Engineer: The target is a DUF6966 domain-containing protein from Pseudomonadota: MGPKTQELVSVLDELASVLESDGNTYWSGWVLKVRARLLNSDYSGIELLLSAYGGMGSLNDVVLGQNNKDGVIEWKPEHTGLNERFTVLSSKAWELASAIKRSQ

The starting minibinder is: MKEYFKLVKEFQPELKKLEEKSKGDRKARFYVFLLKKKINRLAEFLDEKEAKGEEPNEEEIKKMEKFILTIVAFIKLLQ

The predicted pose of the binder on its target:
């Protein structure tokens, strides 16, 4: 497994952890599926990951640190740190996946 | 869809006020950046539907409503 793919696997692990810590089990599970494909040398995981960075309601549109109580959004105390970490990890995953795709 | 276009239009002056207010506050500027992305994404979606002559389906409406709630939450947080 190449160094960019190794780094991407590590980033996806951290990304899944951040998502899980905020209770976003759907996207955490989805990210882990991509990670599992890459660990099995299944590079269809690159296209699967990149497909999540477009369209309304995709991975790229996730906002963490919110509770929805009867249509009213409340912010968790840790919302800034969660969203900053998520944004960094999500951007890095996109950059790595894009670079891997270009090298293939 | 006219009501959603109206909301996007109404969000623009609020965004401009928050962009100005957030100067010199790194945390606020980060969230203003996220807010702007959300508003632009919603506007792009609506423009695409209008260009195709399509109406949003039920799932798309739910996503738009969630986007609008999140946008309002950002505006309240930043005021």
């Amino acid at each position: 497994m190449g160094p960019k793919t190794q780094e991407l696997v590590s980033v996806l692990d951290e990304l899944a952890s951040v998502l899980e810590s905020d209770g976003n089990t759907y996207w955490s599970g989805w990210v882990l599926k991509v990670r599992a494909r890459l660990l099995n040398s299944d590079y269809s995981g690159i296209e699967l990951l990149l497909s999540a960075y477009g369209g309304m309601g995709s991975l790229n549109d996730v906002v963490l640190g919110q509770n929805n109580k009867d249509g009213v959004i409340e912010w968790k105390p840790e919302h800034t740190g969660l969203n900053e970490r998520f944004t960094v990890l999500s951007s890095k995953a996109w950059e790595l996946a894009s670079a891997i795709k270009r090298s293939q | 869809m006219k009501e959603y276009f109206k909301l996007v239009k109404e969000f623009q002056p609020e965004l401009k006020k928050l962009e100005e207010k957030s100067k010199g506050d790194r945390k606020a500027r980060f969230y203003v950046f996220l807010l702007k992305k959300k508003i632009n994404r919603l506007a792009e979606f609506l423009d695409e539907k209008e260009a195709k002559g399509e109406e949003p389906n039920e799932e798309e409406i739910k996503k738009m409503e969630k986007f609008i709630l999140t946008i309002v939450a950002f505006i309240k947080l930043l005021q």

All structures and binding outcomes here are computed, not measured.

What's the predicted binding outcome of p.Arg41Glu? Binder Arg41, on helix 2, lies against target Met56 and forms a salt bridge with target Asp61.

Analyst: A predicted reduction. Glu41 touches target Gly55 and puts a negative charge beside Asp61, so attraction probably turns into repulsion. Binder Tyr31 also loses its packing against target Thr80.

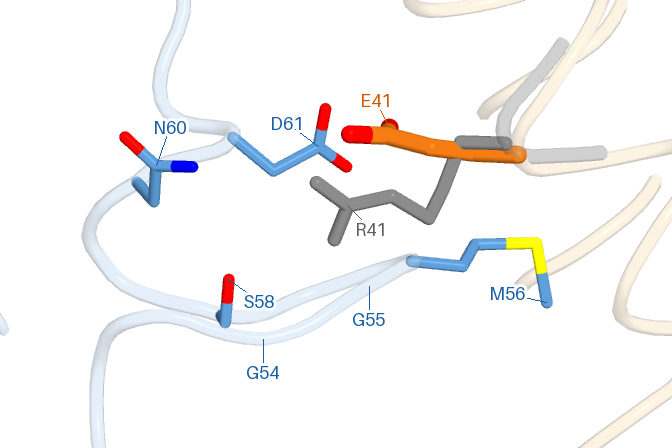
The p.Arg41Glu edit near target Gly55, Met56 and Asp61, with the old side chain gray, the new one orange and target residues blue. These views use one predicted model apiece and draw its polar contacts as dashes; some don't hold up in repeat predictions, and the text doesn't count them.

Engineer: If you tried p.Lys38Ala/p.Arg41Pro/p.Phe74Trp, what would you anticipate? Besides the Arg41 bridge, this involves binder Lys38, hydrogen-bonded to target Asp61's backbone, and binder Phe74, against target Val63 and Trp75.

Analyst: A large decline in predicted binding, with no reliable placement on the target. Proline may disrupt helix 2 as the links to Asp61 go, but the edits can't be separated.

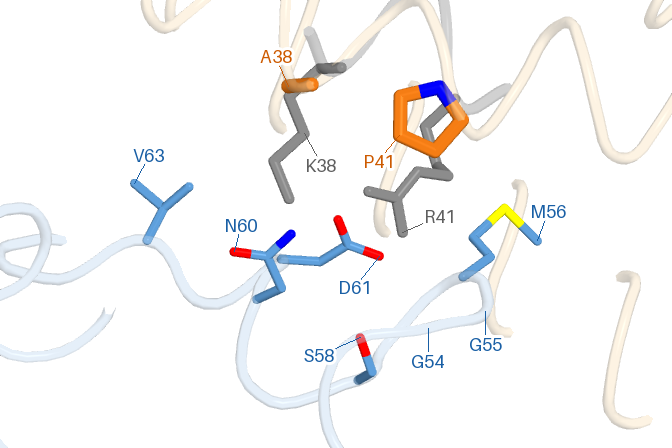
The p.Lys38Ala/p.Arg41Pro edits overlaid on the earlier pose, near target Met56, Asp61 and Val63.

Engineer: Evaluate the effect of p.Arg41Leu on affinity. It makes the side chain facing target Met56 and Asp61 nonpolar.

Analyst: Predicted affinity decreases. Leu41 touches target Gly55 and Asp61 but leaves Met56 and cannot form a salt bridge. Binder Lys38 picks up a bridge to Asp61 and contact with target Val63, apparently without making up the loss.

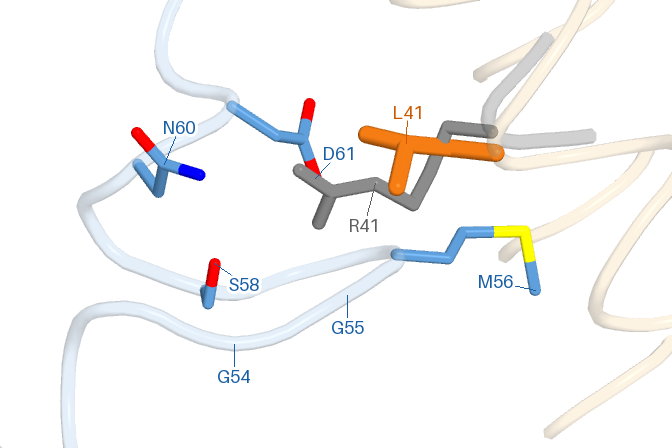
The p.Arg41Leu edit beside target Gly55, Met56 and Asp61.

Engineer: Is p.Phe45Asp favourable or unfavourable? Binder Phe45, on helix 2, rests against target Met56.

Analyst: Unfavourable, by prediction. Asp45 still reaches Met56, but a small charged group is probably a poorer partner for methionine than an aromatic ring.

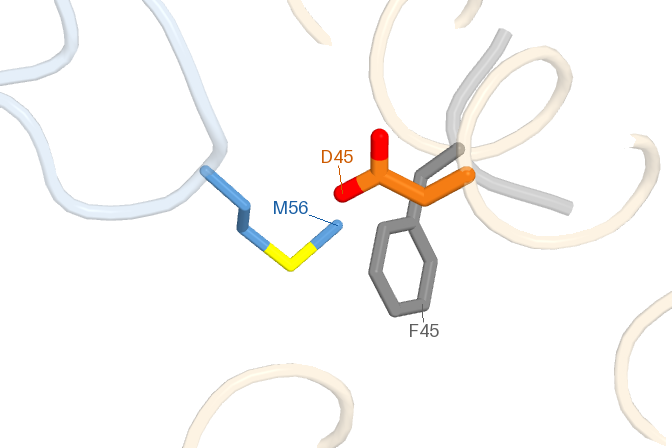
The p.Phe45Asp edit beside target Met56.

Engineer: What's the outcome of p.Phe74Ile, replacing the helix 3 ring that meets target Val63 and Trp75?

Analyst: No meaningful shift is predicted, so the starting design remains the baseline. Ile74 keeps only Trp75, while binder Lys38 reaches Val63. Binder Tyr31 gains Trp75 but loses some contact with target Thr80 and Asn83. These changes may roughly cancel.

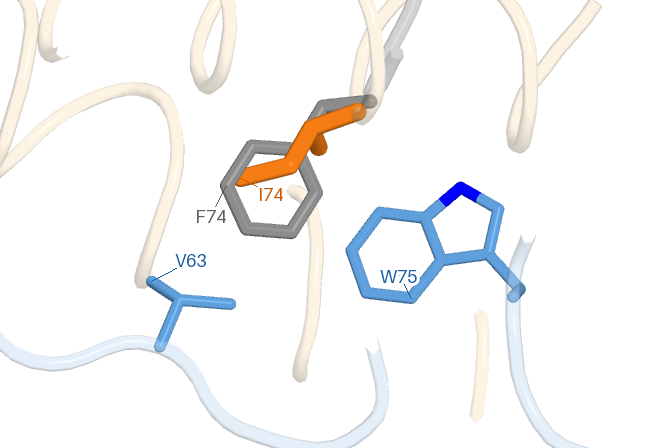
The p.Phe74Ile edit with target Val63 and Trp75.

Engineer: What would you anticipate from p.Arg41Lys, a different positive side chain against target Met56 and Asp61?

Analyst: An improvement in predicted binding, and this becomes the baseline. Lys41 keeps those contacts, including the salt bridge, and adds hydrogen bonds to target Asn60 and the backbone of target Gly54. Its compact ammonium group seems to fit this polar spot better than arginine's broad tip, while supplying the charge that glutamate and leucine couldn't.

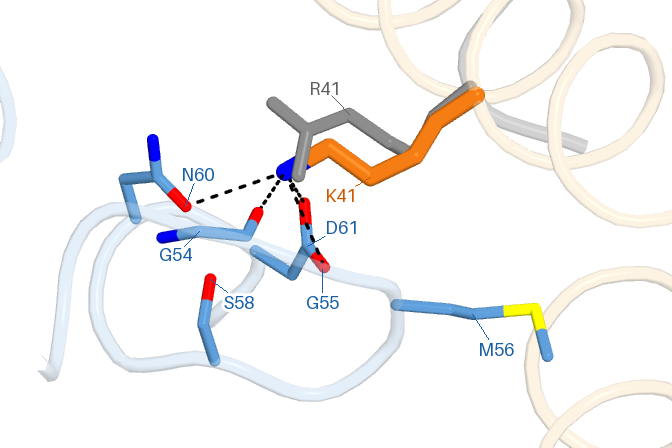
The p.Arg41Lys edit among target Gly54, Met56, Asn60 and Asp61.

Engineer: Evaluate p.Phe30Ser/p.Phe67Val/p.Ala73Glu. Binder Phe30 covers target Asn83, Glu84 and Thr87, and Phe67 meets target Met56 and Asp61. Binder Ala73 touches target Ile73 and Trp75, with a backbone hydrogen bond to the latter.

Analyst: Predicted affinity drops sharply. Ser30 has no lasting contact, Val67 keeps only Met56, and Glu73 only Ile73. The Asp61 salt bridge passes from binder Lys41 to Lys38. Lost aromatic coverage and a charge in a nonpolar spot could both contribute.

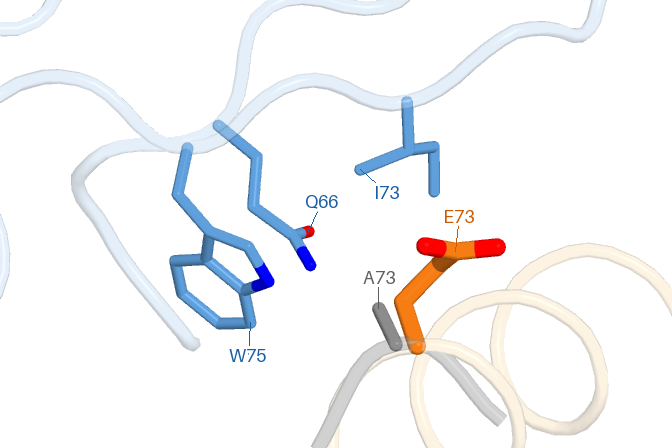
The p.Ala73Glu edit near target Gln66, Ile73 and Trp75.

Engineer: Is p.Arg26His/p.Phe67Leu/p.Thr70His favourable or unfavourable? Binder Arg26 forms a salt bridge with target Glu84, Phe67 spans target Met56 and Asp61, and Thr70 touches target Val63.

Analyst: Strongly unfavourable, as modelled. His26 loses the bridge, Leu67 keeps only Met56, and His70 still meets Val63. Hydrogen bonds from binder Lys41 to target Gly54 and binder Ala73 to target Trp75 also vanish. The cost may be spread across these losses.

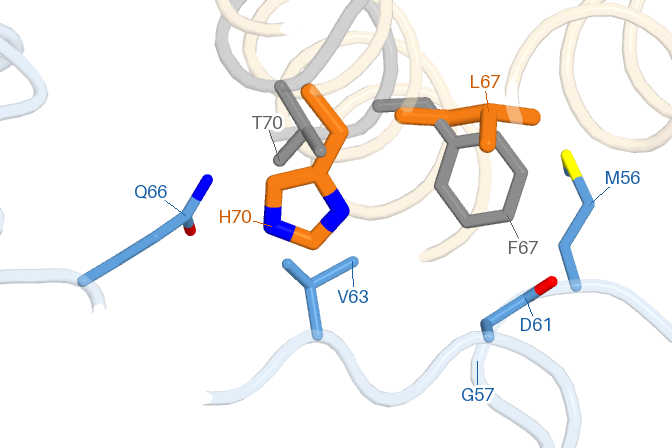
The p.Phe67Leu/p.Thr70His edits with target Met56, Asp61 and Val63.

Engineer: What's the outcome of p.Lys27Leu/p.Lys37Tyr/p.Leu69Asn? Binder Lys27 leans on target Thr80, Lys37 grazes target Asn60, and Leu69 brushes target Asn68, Gly71 and Ile73.

Analyst: A large predicted reduction. No dependable bound arrangement emerges, and the modest original contacts don't explain why.

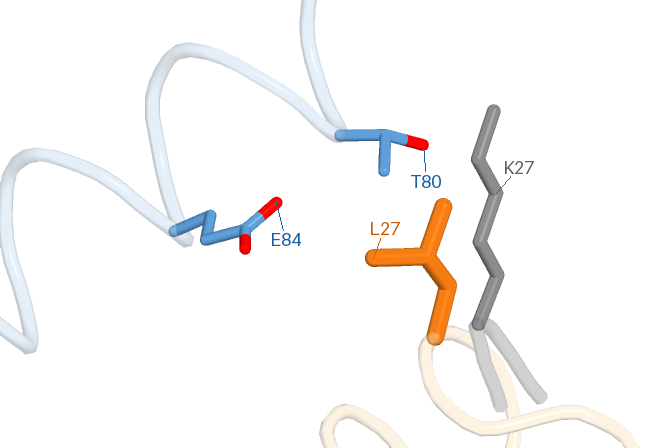
The p.Lys27Leu edit near target Thr80 and Glu84.

Engineer: What would you anticipate from p.Leu69Lys alone, at that light contact with target Asn68, Gly71 and Ile73?

Analyst: Essentially no predicted change, so the baseline keeps leucine. Lys69 skims Gly71 and Ile73, and binder Lys41 switches its hydrogen bond from the backbone of target Gly54 to Gly55. Position 69 seems peripheral enough to tolerate a charge.

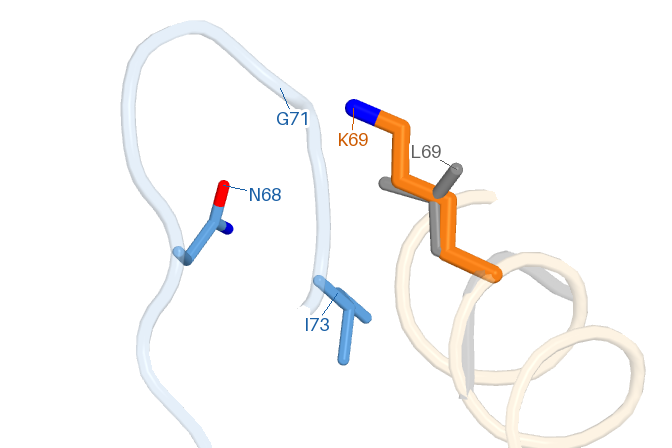
The p.Leu69Lys edit beside target Asn68, Gly71 and Ile73.

Engineer: Evaluate p.Lys27Leu/p.Tyr31Ser/p.Phe67Gly. Binder Tyr31 nestles against target His79, Thr80 and Asn83, hydrogen-bonding to each. Lys27 touches target Thr80, and Phe67 target Met56 and Asp61.

Analyst: Computed affinity falls steeply, and the binder's placement becomes uncertain. Stripping aromatic rings from both contacting helices is a plausible cause, though this round isolates no edit.

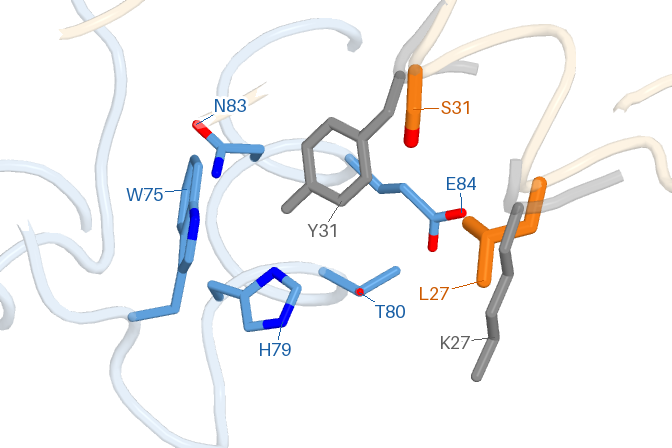
The p.Lys27Leu/p.Tyr31Ser edits overlaid on the earlier pose, near target His79, Thr80 and Asn83.

Engineer: Is p.Lys27Glu favourable or unfavourable? It reverses the charge resting against target Thr80.

Analyst: Favourable in the prediction, and it joins Lys41 in the baseline. Glu27 keeps the contact and adds a hydrogen bond to Thr80, probably because a carboxylate is a good acceptor for threonine's hydroxyl. Binder Lys41 also trades target Gly54 for Gly55, but that switch accompanied a neutral result earlier.

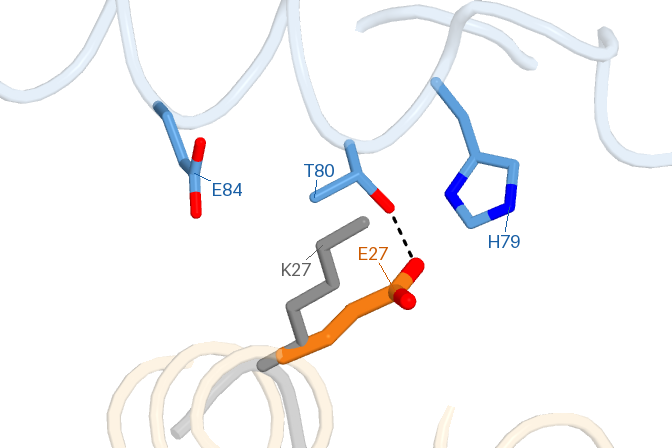
The p.Lys27Glu edit with target His79, Thr80 and Glu84.

Engineer: What's the outcome of p.Tyr31Asp? In this baseline, binder Tyr31 touches target Trp75 as well as bonding with target His79, Thr80 and Asn83.

Analyst: A large reduction in predicted binding. Asp31 retains only a hydrogen bond to His79. Binder Glu27 loses its bond to Thr80, and binder Thr70 and Ala73 leave target Val63 and Ile73, respectively. New contacts, including binder Leu34 with Asn83, apparently can't replace the ring in this sequence.

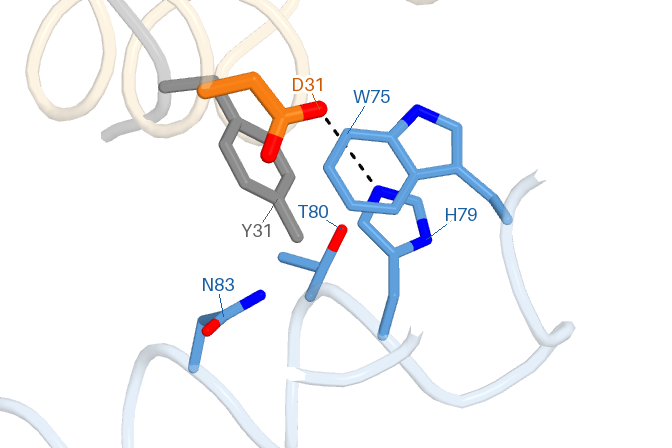
The p.Tyr31Asp edit among target Trp75, His79, Thr80 and Asn83.

Engineer: What would you anticipate from p.Met64Ala? Binder Met64, on helix 3, sits against target Met56.

Analyst: Essentially no change in expected binding, and the baseline stands. Ala64 hardly reaches Met56, but binder Phe45 and Phe67 may cover it well enough.

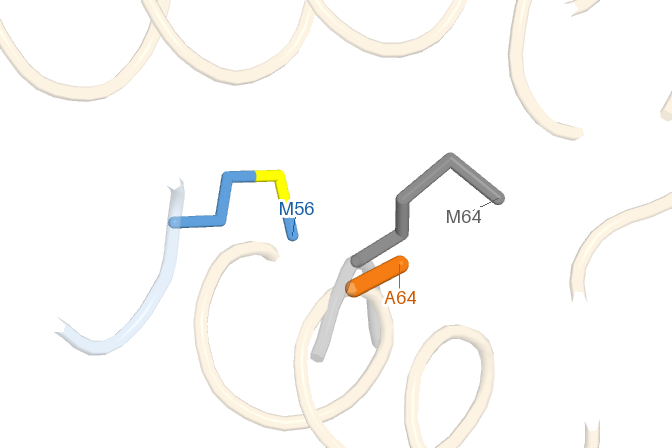
The p.Met64Ala edit beside target Met56.

Engineer: Evaluate p.Ala73Gly, which removes the binder methyl group lying against target Ile73 and Trp75.

Analyst: Modelled affinity decreases. Gly73 makes a backbone hydrogen bond to Trp75 but loses the nonpolar contacts. In this baseline that seems a poor trade, and glycine may also loosen helix 3.

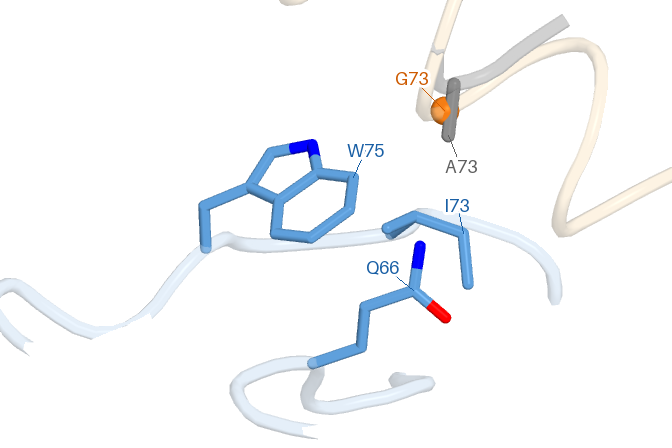
The p.Ala73Gly edit near target Gln66, Ile73 and Trp75.

Engineer: Is p.Tyr4Leu/p.Tyr31Asp/p.Ala73Gly favourable or unfavourable? Binder Tyr4, on helix 1, has no persistent target contact. Tyr31 meets target Trp75, His79, Thr80 and Asn83, and Ala73 meets target Ile73 and Trp75.

Analyst: Favourable, by prediction, and all three enter the baseline. Leu4 stays off the target, Asp31 hydrogen-bonds to Thr80, and Gly73's backbone bonds to Trp75. Binder Phe30 shifts from target Thr87 to Thr80, Leu34 gains target Asn83, and Lys38 gains target Val63. Binder Glu27 and Lys41 lose their bonds to target Thr80 and Gly55.

The contacts don't explain why two edits that hurt separately are accepted here. Leu4 might alter how the helices settle, but it is never tried alone, so the gain belongs to the combination.

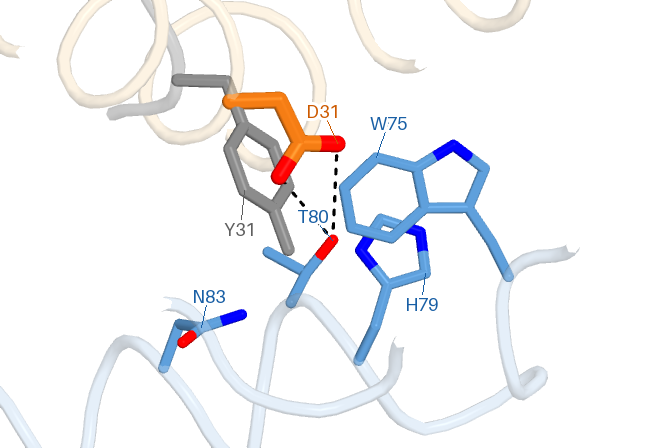
The p.Tyr31Asp edit with target Trp75, His79, Thr80 and Asn83.

Engineer: What's the outcome of p.Lys36Arg? Binder Lys36, on helix 2, makes no regular contact with the target.

Analyst: No meaningful predicted shift, so it isn't kept. Arg36 doesn't engage the target either, which may be why the swap is tolerated. Binder Asp31 and Leu77 gain contacts with target His79, without evident benefit.

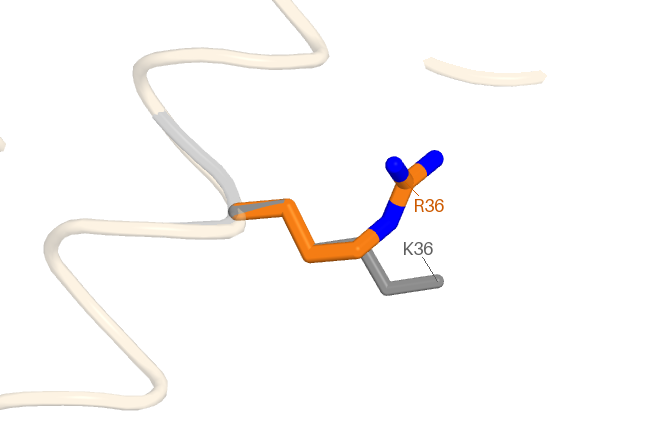
The p.Lys36Arg edit, with no target residue close enough to draw.

Engineer: What would you anticipate from p.Glu27Arg/p.Phe30Ile/p.Leu42Pro? Binder Glu27 touches target Thr80, Phe30 covers target Thr80, Asn83 and Glu84, and Leu42 grazes target Met56.

Analyst: A steep predicted decline, with no trustworthy docking arrangement. Proline could distort helix 2 while the other edits disturb its fit around Thr80, but their shares are unknown.

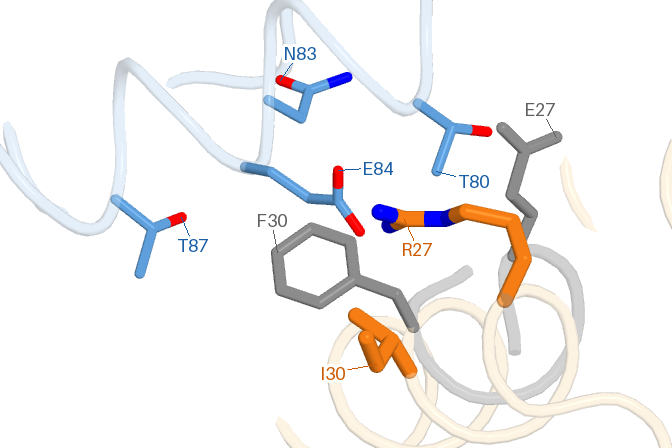
The p.Glu27Arg/p.Phe30Ile edits overlaid on the earlier pose, near target Thr80, Asn83 and Glu84.

Engineer: Evaluate p.Leu7Ala. Binder Leu7, on helix 1, has no sustained target contact.

Analyst: Predicted affinity decreases greatly. Ala7 also stays off the target. Binder Thr70 loses packing against target Gln66, while binder Phe30 and Asp31 gain target Thr87 and His79. Those shifts hardly explain the drop; leucine may instead support the binder's own core.

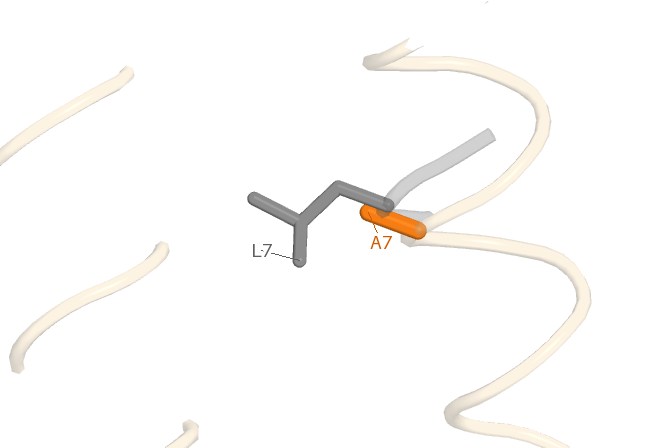
The p.Leu7Ala edit, with no target residue near enough to show.

Engineer: Which design comes out best overall?

Analyst: The one carrying p.Tyr4Leu/p.Lys27Glu/p.Tyr31Asp/p.Arg41Lys/p.Ala73Gly. It is predicted to bind far better than the start, with a confidently modelled interface: MKELFKLVKEFQPELKKLEEKSKGDREARFDVFLLKKKINKLAEFLDEKEAKGEEPNEEEIKKMEKFILTIVGFIKLLQ

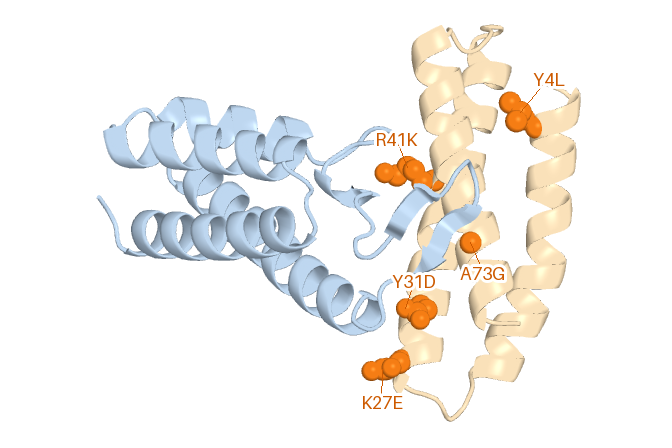
The whole final complex, with the target pale blue, the binder pale orange and side chains that differ from the start as orange spheres.

Engineer: What does this target want from a binder?

Analyst: The predictions favour a positive charge at binder position 41 facing target Asp61, with lysine ahead of arginine, and binder Lys38 bonding to that aspartate's backbone. They favour nonpolar cover for target Met56 from binder Phe45 and probably Phe67, while binder Met64 can shrink. Target Val63 and Trp75 sit against a largely nonpolar stretch of helix 3 formed by binder Thr70, Phe74 and Leu77, with isoleucine tolerated at 74.

Along the target helix bearing Thr80, Asn83 and Glu84, the favoured binder offers Phe30 and Leu34 for packing, Arg26 for a salt bridge, and Glu27 beside Thr80. Binder Asp31 and Gly73 are favoured only together with Leu4; as single choices, tyrosine and alanine do better.

The predictions argue against acidic residues at binder positions 41 and 45, leucine at 41, and trimming Leu7 to alanine. Prolines in helix 2 and the removal of several interface rings also look risky, though that evidence comes only from combined edits.